Shaping a nanobody against a Klebsiella repressor

The starting design is a 126-residue nanobody that sits against a mostly helical patch of its target, a probable [Fe-S]-dependent transcriptional repressor from Klebsiella pneumoniae. Every binding verdict here is computed from a predicted structure, and nothing is measured.

Target sequence: MASLMEVRDMLALQGRMEAKQLSARLQTPQPLIDAMLERMEAMGKVVRISETSEGCLSGSCKSCPEGKAACRQEWWALR

Starting nanobody: EVQLVESGGGLVQPGGSLRLSCAASGFKDNDPLEYWVRQAPGKGLEWVATIGGSTGRPYYVDSVKGRFTISRDNAKKSLYLQMNSLRAEDTAVYYCARDELTFDSSNDGLTAEDYRGQGTLVTVSS

Here is the predicted structure of the unmutated complex.
Amino acid sequence: MASLMEVRDMLALQGRMEAKQLSARLQTPQPLIDAMLERMEAMGKVVRISETSEGCLSGSCKSCPEGKAACRQEWWALR
Amino acid sequence: EVQLVESGGGLVQPGGSLRLSCAASGFKDNDPLEYWVRQAPGKGLEWVATIGGSTGRPYYVDSVKGRFTISRDNAKKSLYLQMNSLRAEDTAVYYCARDELTFDSSNDGLTAEDYRGQGTLVTVSS
Repeated sequence: MASLMEVRDMLALQGRMEAKQLSARLQTPQPLIDAMLERMEAMGKVVRISETSEGCLSGSCKSCPEGKAACRQEWWALR
Repeated sequence: EVQLVESGGGLVQPGGSLRLSCAASGFKDNDPLEYWVRQAPGKGLEWVATIGGSTGRPYYVDSVKGRFTISRDNAKKSLYLQMNSLRAEDTAVYYCARDELTFDSSNDGLTAEDYRGQGTLVTVSS
């Protein structure tokens, strides 16, 4: 189970990471990782980075089985 | 000085209920991340539940969802865990915990210290 400082240190080392990756690397349940990231975001210490592939938006998302959710990727990084 | 003091533990039959309390004093952070962890005999620490600081959003480990409710009273500086439908596998020492965030110029302007109380024993047995 990770602490807030361990999450911060992992982001410093890796640059940016998805919450799922943080959960796996820190061996910590993702709901707890989500709570930690929200806390750090509220303090202005991390940012949420949303990326959507341009190919998905320009047509490929309509052919994706579950659509836009599968095309969106959220990253977290130190501010 | 900072303190976390748990109370409310005890012996209860399977299917019973207990409410744990945690009184916090001396902390400066207004919107802490607060949580309960437990340690069963001979086992490591297991995260149980967390309540988000500014949002108040609760999070639970899957094994307690629907049975436990975490809550917080900011005016009383108290954290609670309502435990219903208790099972033998819930037997553990329960600790309340929080991260205290501070700004520290030597550590990139952010430090978190982990605080944990002495624990309160919950025994679920016939």

Numbering is sequential along each chain, with no antibody scheme. The binder's framework residue W47 lies against target M1, P29, P31 and L32. In the first binding loop, CDR1, L33 covers target A35 and M36, while D29 forms a salt bridge with target R39. In CDR2, R57 and Y59 engage target E38, and CDR3 stretches across target L4, M5, R39, M43 and K45. This design is the first running best.

1. How is binding affected by S54D/F103Y/D114I? Prediction: it isn't, really, so the starting design stays. Binder F103 rests against target M43 and K45, whereas the tyrosine only grazes K45. Binder I114 settles onto target S3, D54 stays at the fringe, and R57 loses its salt bridge to target E38. Gains and losses may cancel.

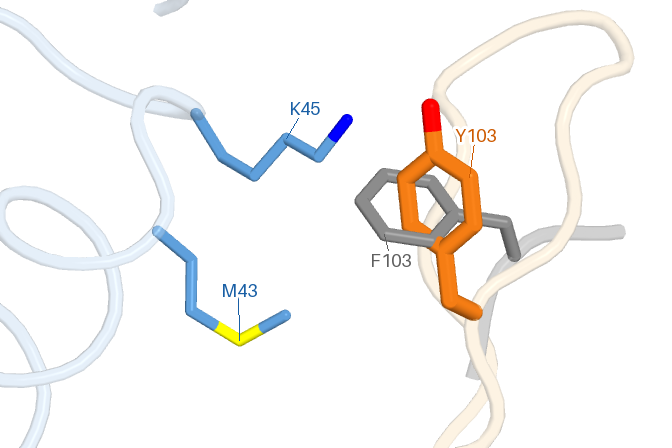
F103Y beside target M43 and K45, with the old side chain gray, the new one orange and target residues blue. Each close-up shows one of several predicted models, with close polar atoms joined by dashes; the text goes by what most predictions agree on, which may be fewer bonds.

2. Does D99L give the target a stronger partner than the running best? Prediction: no, a weaker one, and it is dropped. Binder D99 lies against target L4, so leucine might seem a natural hydrophobic match. The mutant cannot be placed reliably, leaving no contacts to compare, but the result suggests that a polar group matters here.

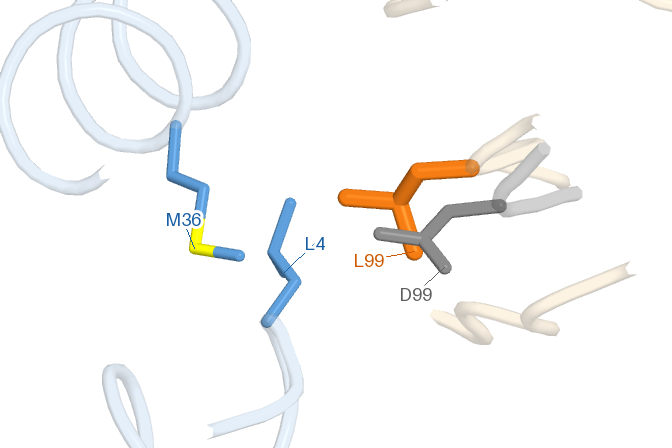
D99L with target L4 and M36.

3. How does binding shift, if at all, with D114V? Prediction: it doesn't shift, and the mutation is not kept. Aspartate and valine both just brush target S3, so the charge at this edge position seems to matter little. Elsewhere, CDR3 gains contact with target M5 while binder L101 leaves target L4 and R39.

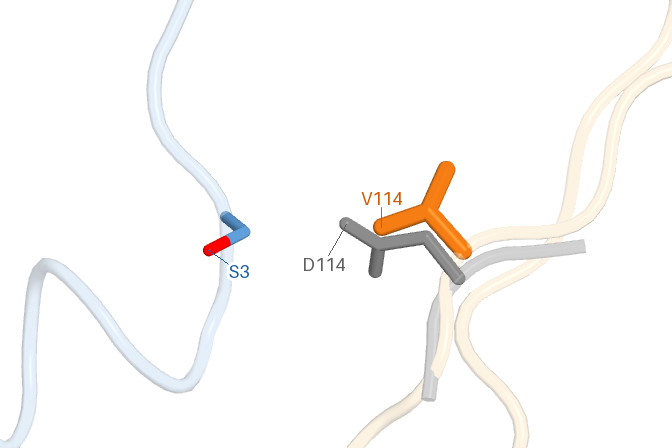
D114V next to target S3.

4. Does D31I/L110Q/A112Y/D114M reduce binding? Prediction: no, binding holds, and the running best is unchanged. Binder I31 retains the hydrogen bond to target R39, a backbone interaction that needs no aspartate. Position 110 trades target K45 for hydrogen bonds to target R8, Y112 covers target S3 and L4, and M114 reaches target M1. Losing binder R57's salt bridge and some L101 packing may offset these additions.

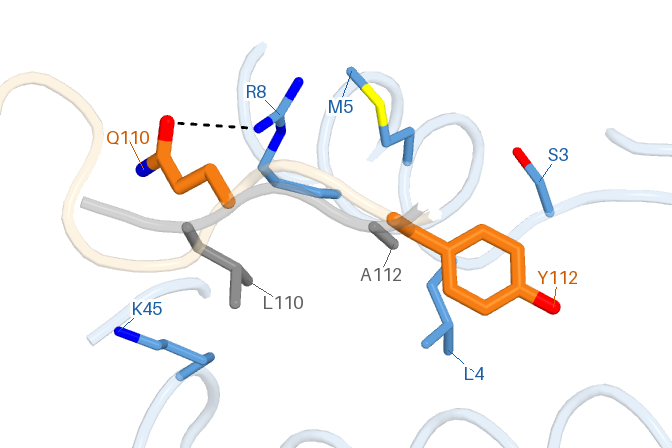
L110Q and A112Y among target S3, L4, M5, R8 and K45.

5. Would the T50F variant bind less well than the running best? Prediction: yes, less well, so threonine stays. Binder T50 makes only glancing contact with target L32 and A35. A rigid aromatic ring may be too bulky for that gap, though the mutant yields no dependable structure to confirm this.

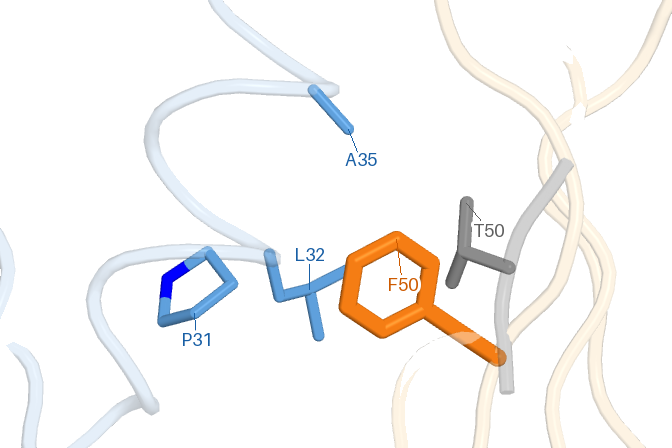
T50F near target P31, L32 and A35.

6. What does A112M do to binding? Prediction: very little, and alanine stays. Binder A112 touches target L4 and M5, while the longer methionine touches S3 and M5. The extra hydrophobic bulk appears to move the contact without improving it.

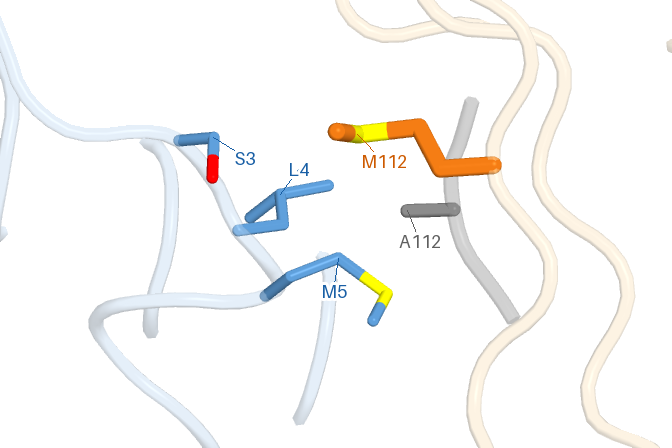
A112M alongside target S3, L4 and M5.

7. Does S54K/F103D/N107L make a stronger partner for the target? Prediction: yes, slightly stronger, and it becomes the running best. At binder position 103, aromatic packing against target M43 and K45 gives way to a salt bridge with the positive K45. Neither binder K54 nor L107 holds a lasting target contact. The charge pair is a plausible explanation, but this design does not isolate it.

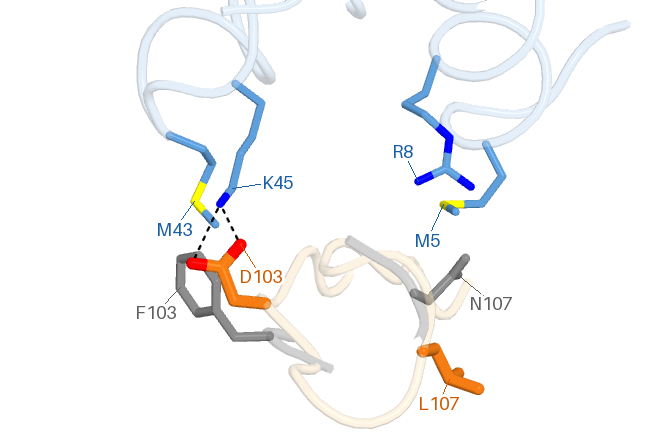
F103D and N107L with target M5, R8, M43 and K45.

8. Which way, if any, does binding move with Y59L/E100W/L101Y? Prediction: downward, so all three are discarded. Binder Y59 lies along target P31, D34 and A35 and hydrogen-bonds to E38, which a leucine side chain cannot do. Binder L101 nestles against target L4, R39 and M43, and new rings there and at the noncontacting position 100 could crowd CDR3. With no trustworthy model of the complex, the cause remains open.

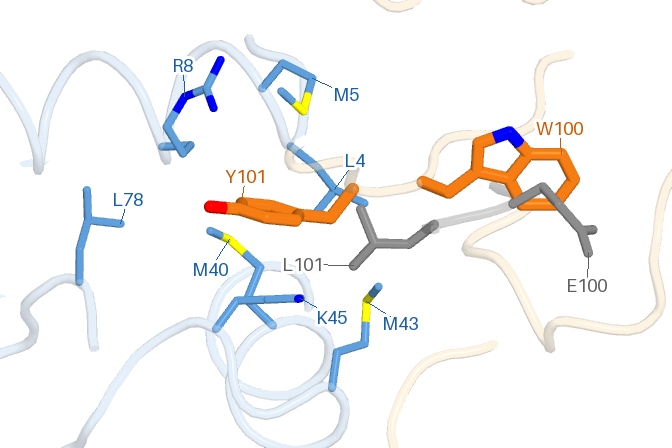
L101Y and E100W with target residues including L4, M40, M43 and K45.

9. Does N30Y/L33W/D99Q/L110W weaken binding? Prediction: no, it holds level, and the running best stays. Binder W33 extends to target L4 and L32, W110 adds target L4, M5 and R8, and the polar Q99 hydrogen-bonds to target L4's backbone. Binder Y30 stays clear. Meanwhile, salt bridges from binder R57 to target E38 and binder D108 to target R8 disappear, perhaps cancelling the broader packing.

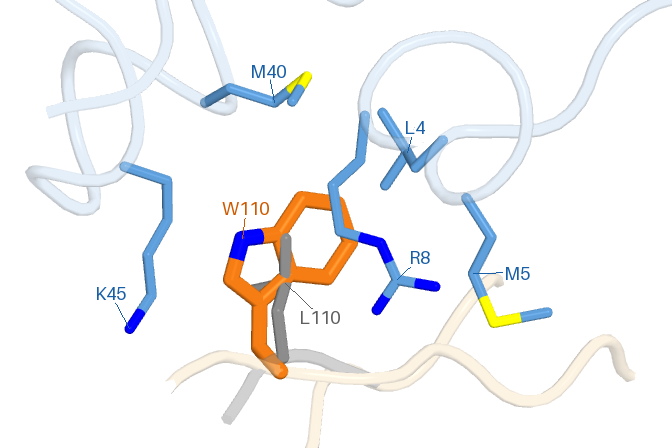
L110W among target L4, M5, R8, M40 and K45.

10. Would K54D/L110W/A112S bind less well than the running best? Prediction: no, it would bind better, and all three carry forward. Binder W110 keeps leucine's contacts with target M40 and K45, and adds packing and a backbone hydrogen bond with R8. Its broad ring plausibly suits these long side chains. Binder S112 touches target L4 as well as M5, and D54 skims target A42. The credit belongs to the set.

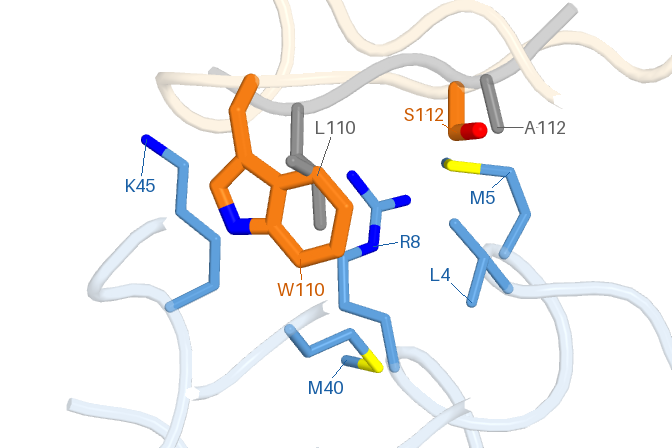
L110W and A112S with target L4, M5, R8, M40 and K45.

11. How is binding affected by D103Y? Prediction: hardly at all, so aspartate stays. The tyrosine gives up the salt bridge to target K45 and finds no stable partner, while binder L101 gains contact with target R39 and W110 with target M43. Either the bridge is worth little here or the new packing compensates.

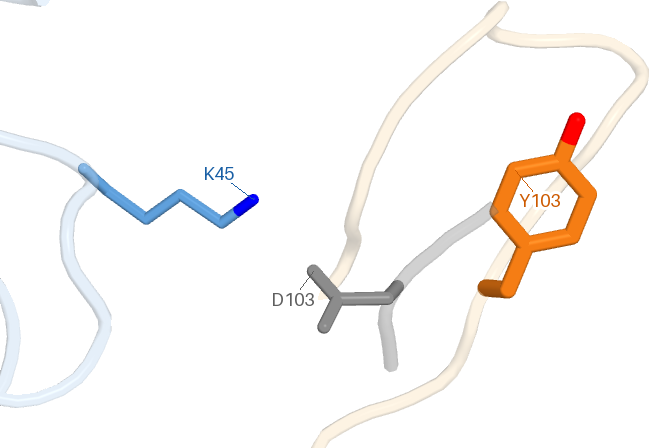
D103Y near target K45.

12. Does G52D give the target a stronger partner? Prediction: yes, and it becomes the running best. Binder G52 has no side chain to offer, whereas aspartate lies against target R39 and pairs with its positive charge. Binder D54 also bridges to that arginine as D29 lets go. This single mutation earns the credit, though charge and packing could each contribute.

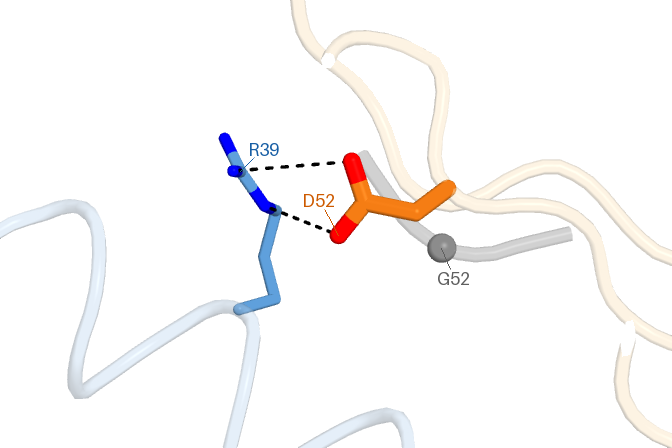
G52D beside target R39.

13. How does binding shift, if at all, with D52L? Prediction: slightly upward, so leucine carries forward. Binder L52 rests against target E38 and R39, presumably along their hydrocarbon stems. The salt bridges from binder positions 52 and 54 vanish, and D29 resumes its own with target R39. Since both aspartate and leucine outperform glycine, filling this space may matter more than charge.

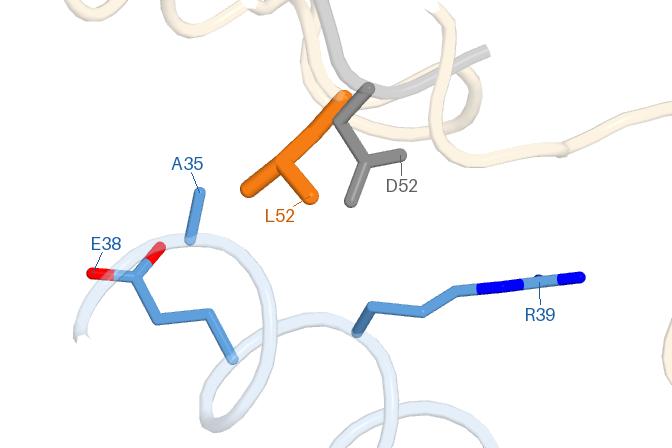
D52L with target A35, E38 and R39.

14. Does L52D/L101V/D103Y/D114V reduce binding? Prediction: no, it increases it slightly, and this is the new running best. Binder D52 and D54 reclaim target R39 from D29. The smaller V101 still touches target M43, Y103 swaps a salt bridge for packing against target M43 and K45, and V114 only grazes target S3. Binder D99 gains a hydrogen bond to target L4's backbone. Aspartate alone trails leucine at 52, so the gain seems to depend on the accompanying mutations.

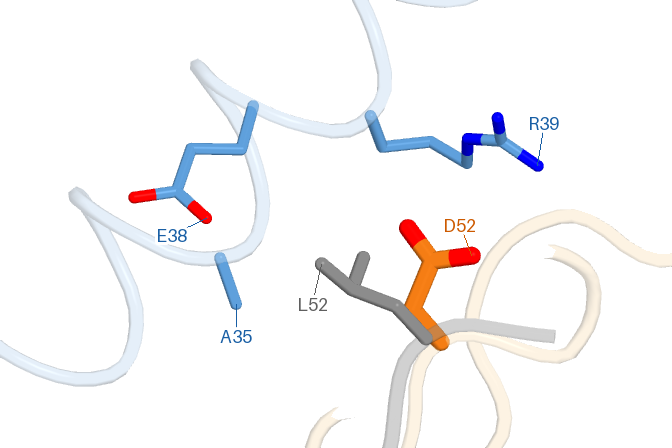
L52D with target A35, E38 and R39.

15. Would K28T/R57K/E113R bind less well than the running best? Prediction: no, about as well, and it is not adopted. Binder K57 preserves arginine's positive charge and its salt bridge with target E38, while positions 28 and 113 stay off the interface. Binder D52 and D54 lose their bridges to target R39, perhaps balanced by D108 pairing with target K45 and T50 meeting target L32.

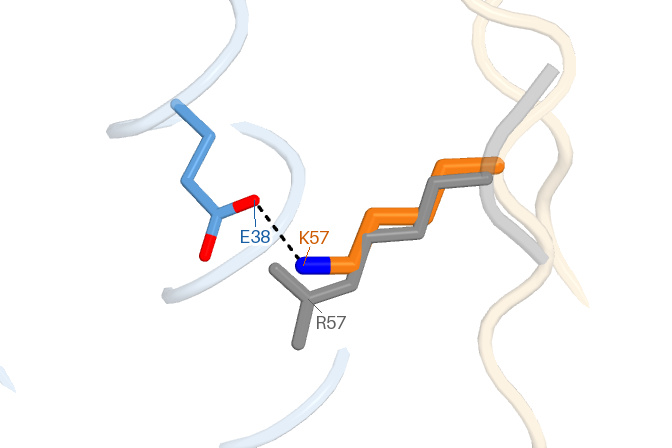
R57K next to target E38.

16. What does G53D/R57K/V101L/D108Y do to binding? Prediction: nothing much, so the running best stands. Binder Y108 reaches target R8, A12 and L78, where aspartate has no regular partner, and L101 adds target K45. Binder K57 holds target E38, and D53 stays unengaged. However, binder W110 loses target L4, M5 and M43, suggesting that CDR3 gains one patch at another's expense.

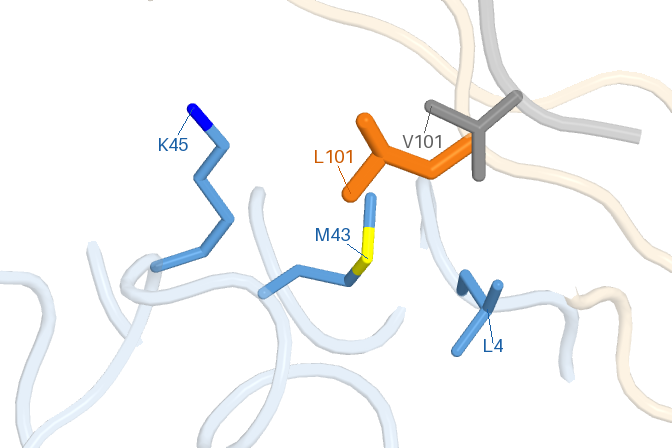
V101L with target L4, M43 and K45.

17. Does P32Y/E100D/L107G/E113R make a stronger partner than the running best? Prediction: yes, a stronger one, and all four are kept. Unlike leucine, binder G107 makes a backbone hydrogen bond to target K45, as its neighbor D108 now does too. Binder Y32 touches target R39 less than proline does, but binder D31 gains a salt bridge there and contact with target M43. Binder D100 and R113 make no lasting contact. Adding glycine and removing proline may let the loops settle differently, though no mutation is isolated.

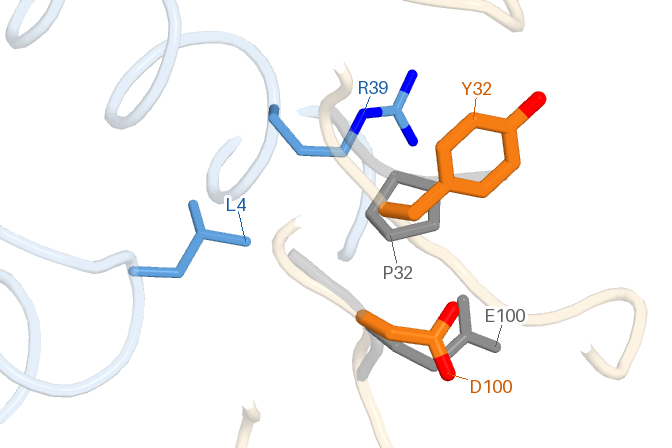
P32Y and E100D with target L4 and R39.

Design 17 is the overall best, and is predicted to bind far better than the start. It carries P32Y/G52D/S54D/E100D/L101V/F103Y/N107G/L110W/A112S/E113R/D114V, and its interface is modelled with confidence.

Final sequence: EVQLVESGGGLVQPGGSLRLSCAASGFKDNDYLEYWVRQAPGKGLEWVATIDGDTGRPYYVDSVKGRFTISRDNAKKSLYLQMNSLRAEDTAVYYCARDDVTYDSSGDGWTSRVYRGQGTLVTVSS

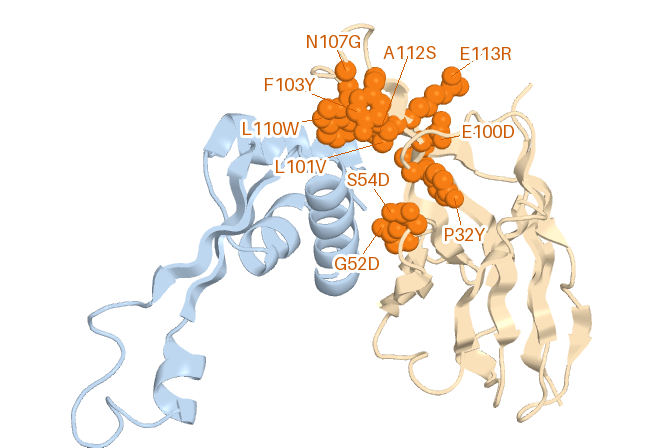
The whole final complex, with the target pale blue, the binder pale orange and side chains that differ from the start as orange spheres.

So what does this target want? The predictions favor hydrophobic packing bordered by complementary charges. Binder V37 and W47 cover target M1, with W47 extending to target P29, P31 and L32, and binder L33 and Y59 lie around target A35. Acidic binder residues 31, 52 and 54 surround target R39, while a positive side chain at 57 and the Y59 hydroxyl meet target E38. The clearest single lesson is to give binder position 52 a side chain, either aspartate or leucine.

In CDR3, the favored design has a polar residue at 99 for target L4's backbone, a modest aliphatic one at 101 for target M43, and glycine at 107, where the loop backbone meets target K45. Binder W110 spans target L4, M5, R8, M40, M43 and K45, and S112 hydrogen-bonds to target M5's backbone, although the support for both comes from combined mutations.

The predictions argue against phenylalanine at binder position 50, leucine at 99 and the Y59L/E100W/L101Y combination. They also show little reward for extra bulk at 112, or for new contacts that displace existing ones.